The starting design was an antibody Fv modelled against methylmalonyl-CoA mutase, or possibly a single domain of it.

Target sequence: MASGRHVRIMIAKLGLDGHDRGAKVLASLLRAEGYEVIYLGLYNTPEMLIQSAIQEDVDMVGISFHSGEHLTLTPLVMQELHKQEADDLPVIIGGIIPPEDEEKLLEMGVSRVFRGSLAREVIEYLDDYFSTKGP

Starting Fv: VH: QVQLVQSGAEVKKPGASVKVSCKASGYFSRDHYINWMRQAPGQGLEWMGWISINNGATTYADKFQGRVTFTLDTSISTAYMELSRLRSDDTAVYYCARGRNFFLIFKYWGQGTLVTVSS VL: DVVMTQSPLSLPVTLGQPASISCRSSQSLLRYGTFNFLHWYLQKPGQSPQLLIYLASNRESGVPDRFSGSGSGTDFTLKISRVEAEDVGVYYCMQGGNGTGTFGQGTKLEIK

Predicted starting complex, target first:
Amino acid sequence: MASGRHVRIMIAKLGLDGHDRGAKVLASLLRAEGYEVIYLGLYNTPEMLIQSAIQEDVDMVGISFHSGEHLTLTPLVMQELHKQEADDLPVIIGGIIPPEDEEKLLEMGVSRVFRGSLAREVIEYLDDYFSTKGP
Amino acid sequence: QVQLVQSGAEVKKPGASVKVSCKASGYFSRDHYINWMRQAPGQGLEWMGWISINNGATTYADKFQGRVTFTLDTSISTAYMELSRLRSDDTAVYYCARGRNFFLIFKYWGQGTLVTVSS
Amino acid sequence: DVVMTQSPLSLPVTLGQPASISCRSSQSLLRYGTFNFLHWYLQKPGQSPQLLIYLASNRESGVPDRFSGSGSGTDFTLKISRVEAEDVGVYYCMQGGNGTGTFGQGTKLEIK
């Protein structure tokens, strides 16, 4: 279980991507590990995502992509973070991501890219991220 | 409100090195980059490169490759720029700035550090 | 290497009149179909640069609405609809594509 503080993670899908089974499974597994998870669901715009993340005071945003929209929508998310003065809010990306696109996403300011379906990798990353370092 | 506070002015001889510090007063996020710029007297801005707070990775502009080193001390929220083998045309104000991503959008700038290189 | 060319380099303007500054890139700054990695900064006398416009056309918070940016690809423009005394300084365009930065030469705006 994570530390005594409540770590709140938002999980969402953007645009017209209707593939939500992996994101729902990840949300369930993160909850089992002690994370508070807000599953924002499908068909969010970048503005809706970031506004919700700020309103809920989340510690991290995770975005799941399965339909190839990651290079188009991720820059809009990062632009919205700047616009809303929430640049310190980390963003992670997962789902179906071609290997050649990982570096591009990291260049946009994404904190970590998870290619594939290993929920344990995500959990290990989050445990490390929140366990020993303050802001 | 993030502030970046740089170390004070330096006077150096040709051939020496200088190390300029840049301390963040606010949150030192892993997702941010510290960029370094310089501006020679009466001239324009010149980008020198960046260092990733997350993993210490660096990119140096070609002109400075081999003479500049960026480092971090995350325990005190401070970034450093060291420029070696100084020449008189390295006389400039050196700035740090914070950005989150490779868009290189610099909202927060240090106050600048004048480095004078003279014989 | 990306080369950024500003025009004019010196811009004397009468108070209350419009001003326009051009920035040209040697390579397209358009990425991902929609984003131009071009930013505008103002350096007032004796100060550090301050961000005015990001990603070609987005005004930074706190920047007066008389400032606007436009353009795409290789050609970009900063406009000031009515120049005020506080607008004096040097304006820089900067490209930020592919994780490297390049500033234009700067445009010095003066009140004549």
């Amino acid at each position: 279980m994570a530390s005594g503080r409540h770590v709140r993670i938002m999980i969402a899908k953007l645009g017209l991507d209707g593939h939500d089974r992996g994101a729902k499974v990840l949300a369930s597994l993160l909850r089992a590990e002690g994370y508070e998870v807000i599953y924002l669901g499908l068909y969010n715009t970048p503005e809706m995502l970031i506004q919700s993340a700020i309103q809920e005071d989340v510690d991290m945003v995770g975005i799941s992509f399965h339909s190839g929209e990651h290079l188009t929508l991720t820059p809009l998310v990062m632009q919205e973070l700047h616009k809303q003065e929430a640049d310190d809010l980390p963003v992670i990306i997962g789902g179906i991501i071609p290997p050649e696109d990982e570096e591009k996403l990291l260049e946009m300011g994404v904190s970590r890219v998870f290619r594939g379906s290993l929920a344990r990798e995500v959990i290990e990353y989050l445990d490390d991220y929140f366990s020993t370092k303050g802001p | 409100q993030v502030q970046l506070v740089q170390s004070g002015a330096e006077v150096k001889k040709p051939g020496a090195s200088v190390k300029v510090s840049c301390k963040a007063s606010g949150y030192f996020s892993r997702d941010h980059y510290i960029n370094w710029m310089r501006q020679a007297p009466g001239q324009g801005l010149e980008w020198m490169g960046w260092i990733s707070i997350n993993n210490g990775a660096t990119t140096y502009a070609d002109k400075f490759q081999g003479r500049v080193t960026f480092t971090l001390d995350t325990s005190i929220s401070t970034a450093y720029m060291e420029l070696s083998r100084l020449r008189s045309d390295d006389t400039a104000v050196y700035y740090c700035a914070r950005g989150r991503n490779f868009f290189l959008i610099f909202k927060y700038w240090g106050q600048g550090t004048l480095v004078t290189v003279s014989s | 290497d990306v080369v950024m060319t500003q025009s004019p380099l010196s811009l004397p303007v009468t108070l209350g009149q419009p001003a326009s500054i051009s920035c040209r890139s040697s390579q397209s700054l358009l990425r991902y179909g929609t984003f131009n990695f071009l930013h505008w900064y103002l350096q007032k006398p004796g100060q550090s640069p301050q961000l005015l416009i990001y990603l070609a056309s987005n005004r930074e918070s706190g920047v007066p609405d008389r400032f606007s940016g436009s353009g795409s690809g290789t050609d970009f423009t900063l406009k000031i609809s009515r120049v005020e005394a506080e607008d004096v300084g040097v304006y820089y365009c900067m490209q930020g594509g592919n994780g490297t930065g390049t500033f234009g030469q700067g445009t010095k705006l003066e009140i004549k």

Antibody residues are marked HC (heavy chain) or LC (light chain), and unmarked residues belong to the target. Numbering is sequential along each chain. CDR-H1 lay against the target loop around Asp88 and reached Tyr129, while CDR-H3 stretched from that loop to the helices bearing Met78 and Met108. The light chain covered the helical face from Pro75 to His82. All structures and outcomes here came from computing and comparing predicted interfaces, and none was measured.

The first step put valine in place of HC Arg30, a CDR-H1 residue resting on Tyr129. The variant ranked far lower than the start, which remained the reference, the best design so far. No reliable pose emerged, but a short, branched side chain may have been unable to reach the tyrosine.

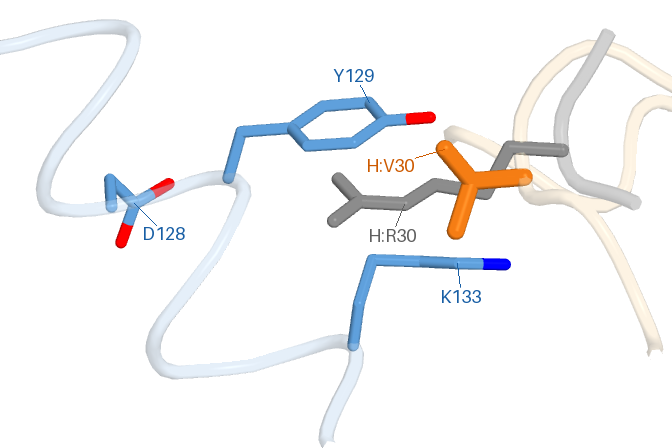
Valine (orange) in place of HC Arg30 (gray), with target Asp128, Tyr129 and Lys133 (blue). Each close-up shows one of several predicted models, with close polar atoms joined by dashes; the text goes by what most predictions agree on, which may be fewer bonds.

Next came asparagine in place of LC Phe35, which lay against Pro75 and Leu76 from CDR-L1. Predicted binding diminished sharply, and the complex could not be placed with confidence. A small polar amide was probably a poor partner for those nonpolar side chains.

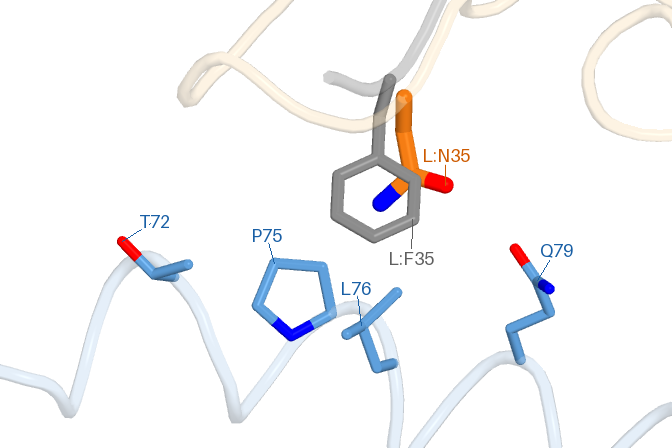
Asparagine in place of LC Phe35, near Pro75, Leu76 and Gln79.

Alanine in place of LC Gly96 altered a CDR-L3 position with no consistent target contact. This ranked far lower and left the pose uncertain. Contacts did not explain the loss, though the loop may have needed glycine's small size or backbone freedom.

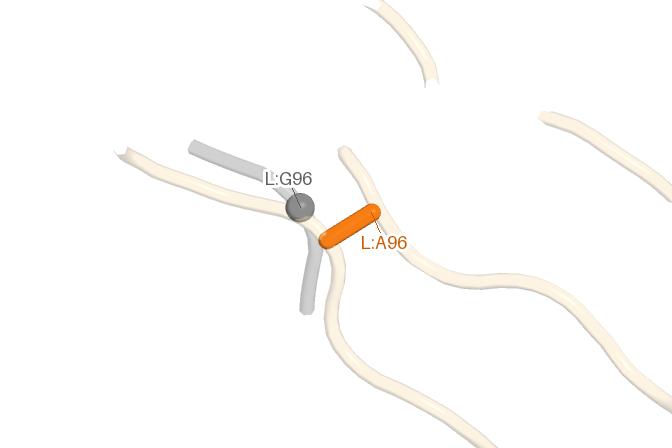
Alanine in place of LC Gly96, with no target residue close enough to show.

Glycine in place of HC Arg30 removed the side chain that leaned on Tyr129. The design fell far below the reference, with no dependable pose. As with valine, lost reach was a plausible cause.

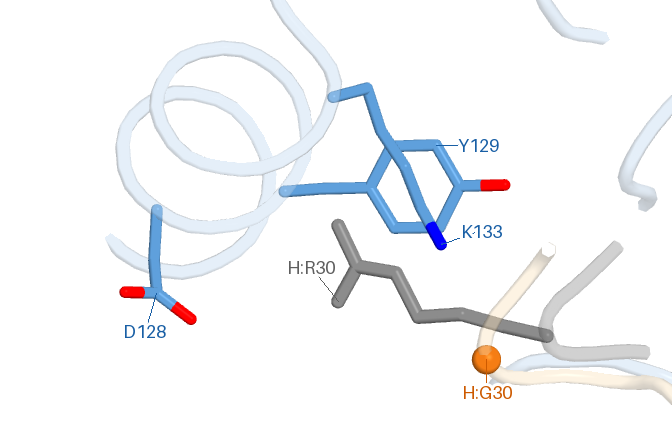
Glycine in place of HC Arg30, beside Asp128, Tyr129 and Lys133.

The fifth step put glutamate in place of HC Arg100 in CDR-H3. The arginine touched Met78 and Asp87 and hydrogen-bonded to the backbone of Asp87 and Leu89. The edit was predicted to diminish binding greatly, and the pose was unresolved. Glutamate cannot donate hydrogen bonds to backbone carbonyls, and this acidic loop probably repelled it.

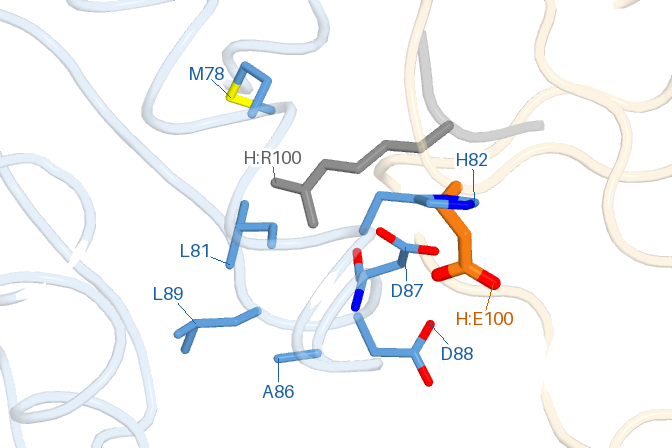
Glutamate in place of HC Arg100, overlaid on the earlier pose near Met78, Asp87 and Leu89.

Glutamate in place of HC Asp31 lengthened a CDR-H1 side chain that met Pro90 and hydrogen-bonded to Ser111. It ranked far higher and became the reference. The glutamate kept both contacts, touched Asp88 and added a hydrogen bond to Tyr129. Nearby, HC Arg98 switched its salt bridge from Asp88 to Asp87, HC His32 gained a hydrogen bond to Asp87, and HC Arg100 gained one to the Gly109 backbone. The extra methylene apparently let the same charge span Ser111 and Tyr129.

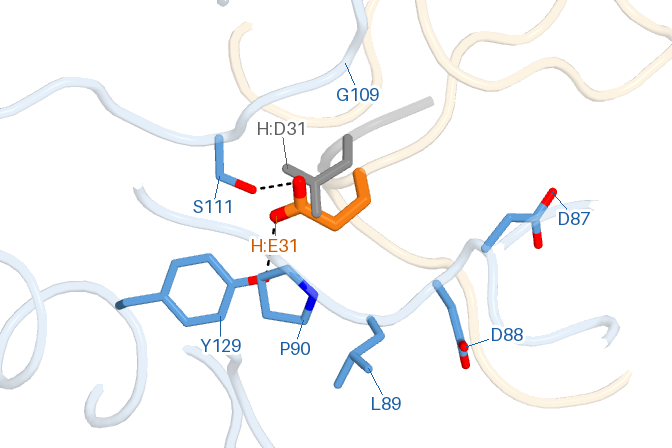
Glutamate in place of HC Asp31, among Asp88, Pro90, Ser111 and Tyr129.

Proline then went in place of HC Asn101, a CDR-H3 residue that now sat against Gly109. This was predicted to boost binding and was carried forward. The proline made no steady contact in that model, but HC Phe102 gained packing on Pro75 and Met78, and HC Phe103 on Gln79, while some hydrogen bonds to Asp87 and Leu89 disappeared. Proline restricts the backbone, so it may have helped by positioning the neighbouring rings.

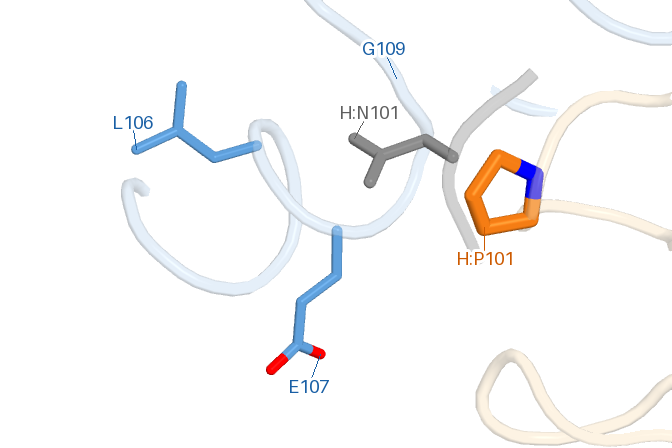
Proline in place of HC Asn101, near Leu106, Glu107 and Gly109.

The eighth step tried tyrosine in place of HC Glu31, which contacted Asp88 and Pro90 and hydrogen-bonded to Tyr129. The variant ranked far lower. The new ring found no lasting contact, and HC Arg30 left Tyr129 for a salt bridge with Asp88. The site seemed to suit a flexible acid better than a bulky aromatic.

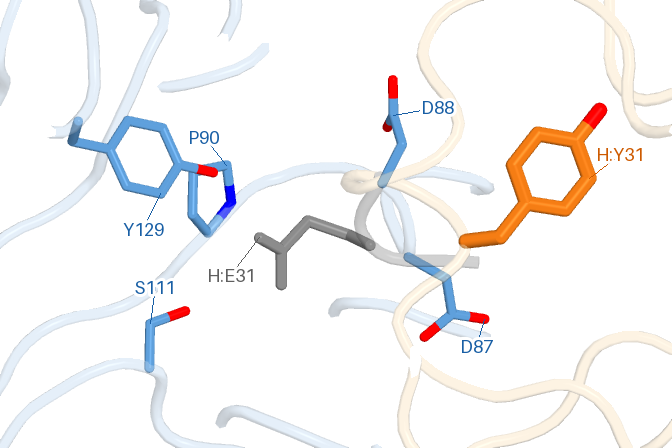
Tyrosine in place of HC Glu31, with Asp88, Pro90, Ser111 and Tyr129.

Tyrosine in place of HC His32 enlarged a CDR-H1 ring lying on Asp88. It ranked lower than the reference. The Asp88 contact survived, but among other shifts HC Arg30 lost a hydrogen bond to the Tyr129 backbone and HC Arg100 left Met78. The larger ring may have nudged its neighbours aside.

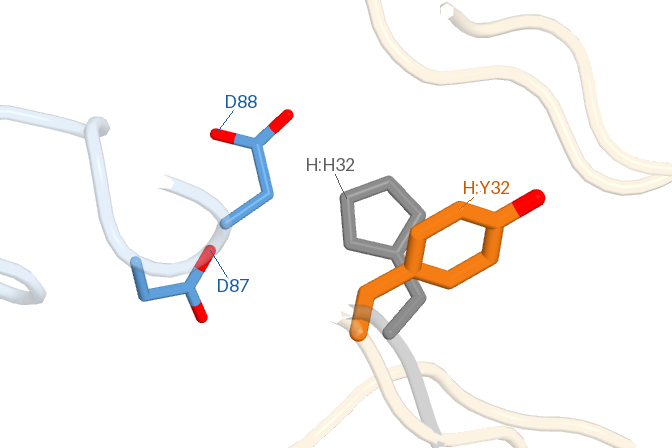
Tyrosine in place of HC His32, beside Asp87 and Asp88.

Glutamine in place of LC Tyr54 changed a framework residue that pressed against His82. Predicted binding dropped steeply, and no trustworthy pose was found. The likely cost was the loss of a flat aromatic surface against the histidine.

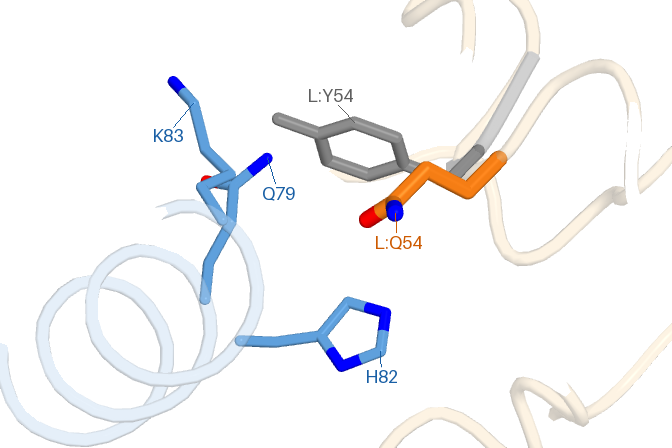
Glutamine in place of LC Tyr54, near Gln79, His82 and Lys83.

Serine in place of HC Gly99 added a side chain at a CDR-H3 position without stable target contact. The design ranked higher and took over as the reference. The serine also stayed off the target, but HC Arg100 moved from Met78 to Leu81 and regained its hydrogen bond to the Leu89 backbone, as did HC His32 with the Asp87 backbone. Some other CDR-H1 contacts lapsed. The benefit was presumably indirect, through loop shape.

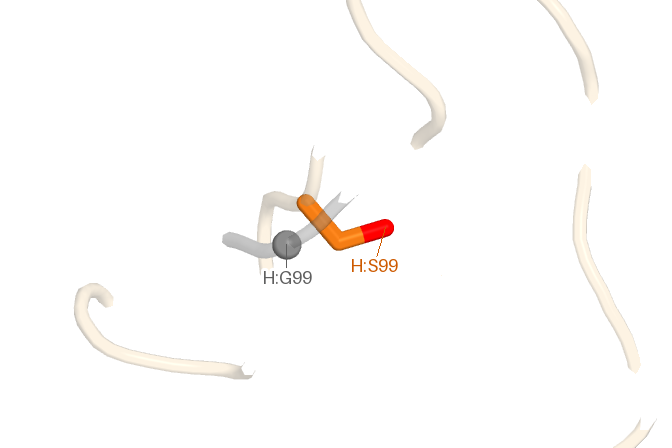
Serine in place of HC Gly99, with no target residue near enough to draw.

The twelfth step put aspartate in place of HC Glu31, then touching Pro90 and hydrogen-bonding to Ser111 and Tyr129. This reversion ranked lower. Aspartate kept all those partners, although HC Phe102 lost Met78. Its own contacts did not explain the difference, but a shorter acid may have held them only by pulling the Fv slightly out of position.

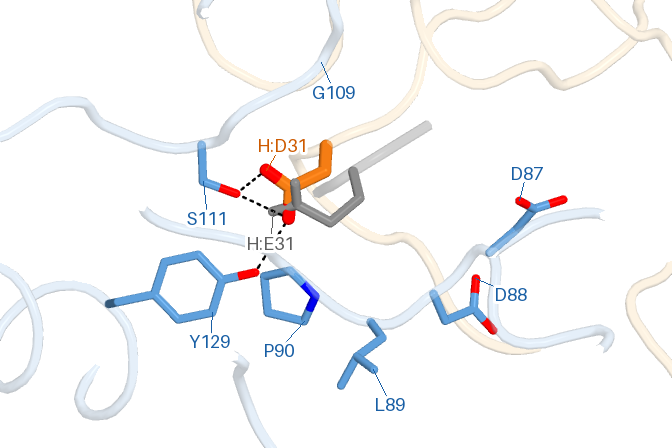
Aspartate in place of HC Glu31, among Pro90, Ser111 and Tyr129.

Asparagine went in place of HC Phe102, whose ring nestled against Pro75, Met78 and Met108. A large loss of binding was predicted. The asparagine instead touched Glu107 and hydrogen-bonded to its backbone, while HC Phe103 lost Gln79. That polar contact apparently could not repay the cost of uncovering a hydrophobic patch.

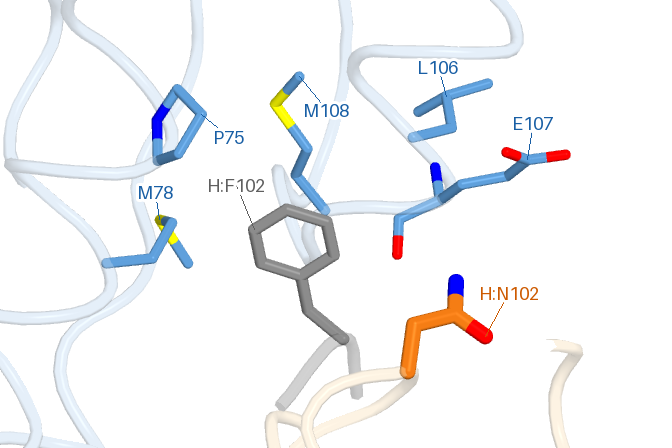
Asparagine in place of HC Phe102, with Pro75, Met78, Glu107 and Met108.

Aspartate in place of HC Ser29 changed a CDR-H1 residue in contact with Asp88. The variant ranked lower. Contact persisted, but two negative charges now sat close together and probably repelled each other.

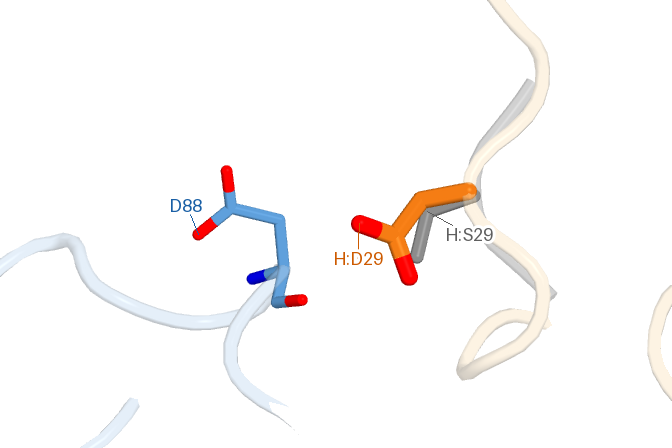
Aspartate in place of HC Ser29, beside Asp88.

Methionine was then put in place of HC Arg30, which still rested on Tyr129. This edit was predicted to diminish binding. Methionine kept the contact, and the penalty was milder than for valine or glycine in the starting design. Length therefore seemed to supply part of arginine's value, with its charge or hydrogen bonding perhaps supplying the rest.

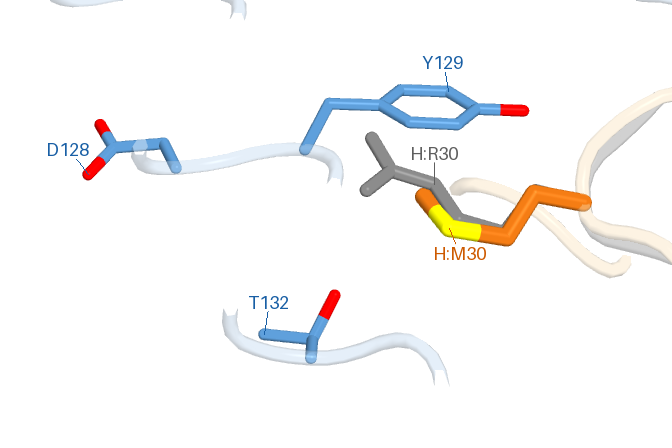
Methionine in place of HC Arg30, near Asp128, Tyr129 and Thr132.

Leucine in place of LC Tyr54 set an aliphatic side chain where the ring had met His82. It ranked far lower. Leucine still touched His82, but HC Arg100 lost Leu81 and its hydrogen bond to Leu89, and HC Phe102 lost Met78. Together with the glutamine result, this suggested that the ring's size and shape helped seat the whole Fv.

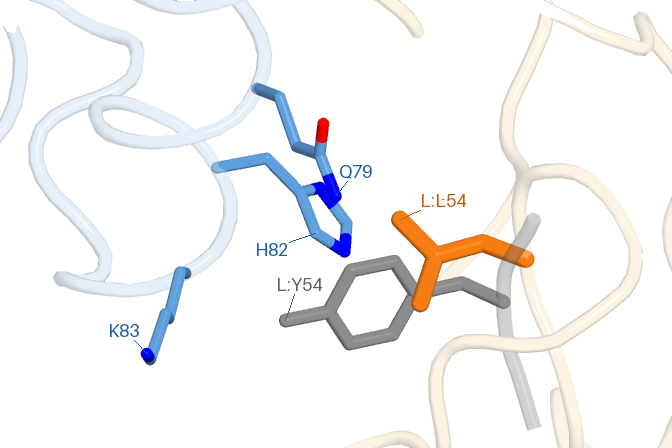
Leucine in place of LC Tyr54, with Gln79, His82 and Lys83.

The best design overall came from the eleventh step. It carried glutamate in place of HC Asp31, serine in place of HC Gly99 and proline in place of HC Asn101. It ranked far higher than the start, and its interface was predicted with confidence.

Final Fv: VH: QVQLVQSGAEVKKPGASVKVSCKASGYFSREHYINWMRQAPGQGLEWMGWISINNGATTYADKFQGRVTFTLDTSISTAYMELSRLRSDDTAVYYCARSRPFFLIFKYWGQGTLVTVSS VL: DVVMTQSPLSLPVTLGQPASISCRSSQSLLRYGTFNFLHWYLQKPGQSPQLLIYLASNRESGVPDRFSGSGSGTDFTLKISRVEAEDVGVYYCMQGGNGTGTFGQGTKLEIK

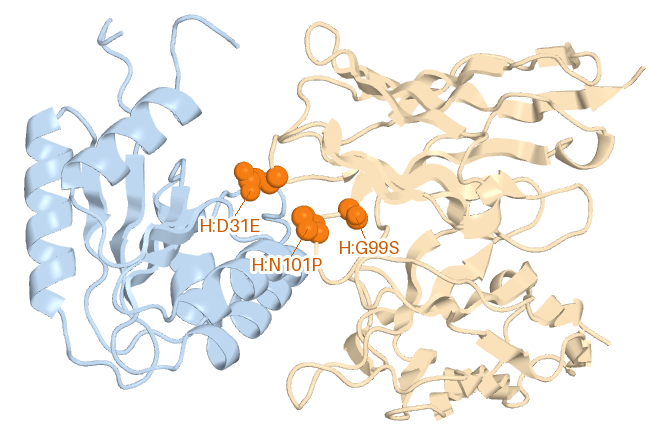
The final complex, with the target pale blue, the Fv pale orange and side chains that differ from the start as orange spheres.

Around the target's acidic loop, the predictions favored hydrogen-bond donors, with HC Arg100 and HC His32 engaging its backbone, and a neutral HC Ser29 beside Asp88. Near Ser111 and Tyr129 they favored long, charged side chains, HC Glu31 and HC Arg30. On the helices they favored aromatic rings: HC Phe102 over Pro75, Met78 and Met108, LC Phe35 on Pro75 and Leu76, and LC Tyr54 against His82. HC Ser99, HC Pro101 and LC Gly96 were preferred despite little or no direct contact, probably for loop shape. The edits to avoid were acids at HC positions 29 and 100, tyrosine at HC positions 31 and 32, short side chains at HC position 30, and smaller, nonaromatic replacements for those three rings.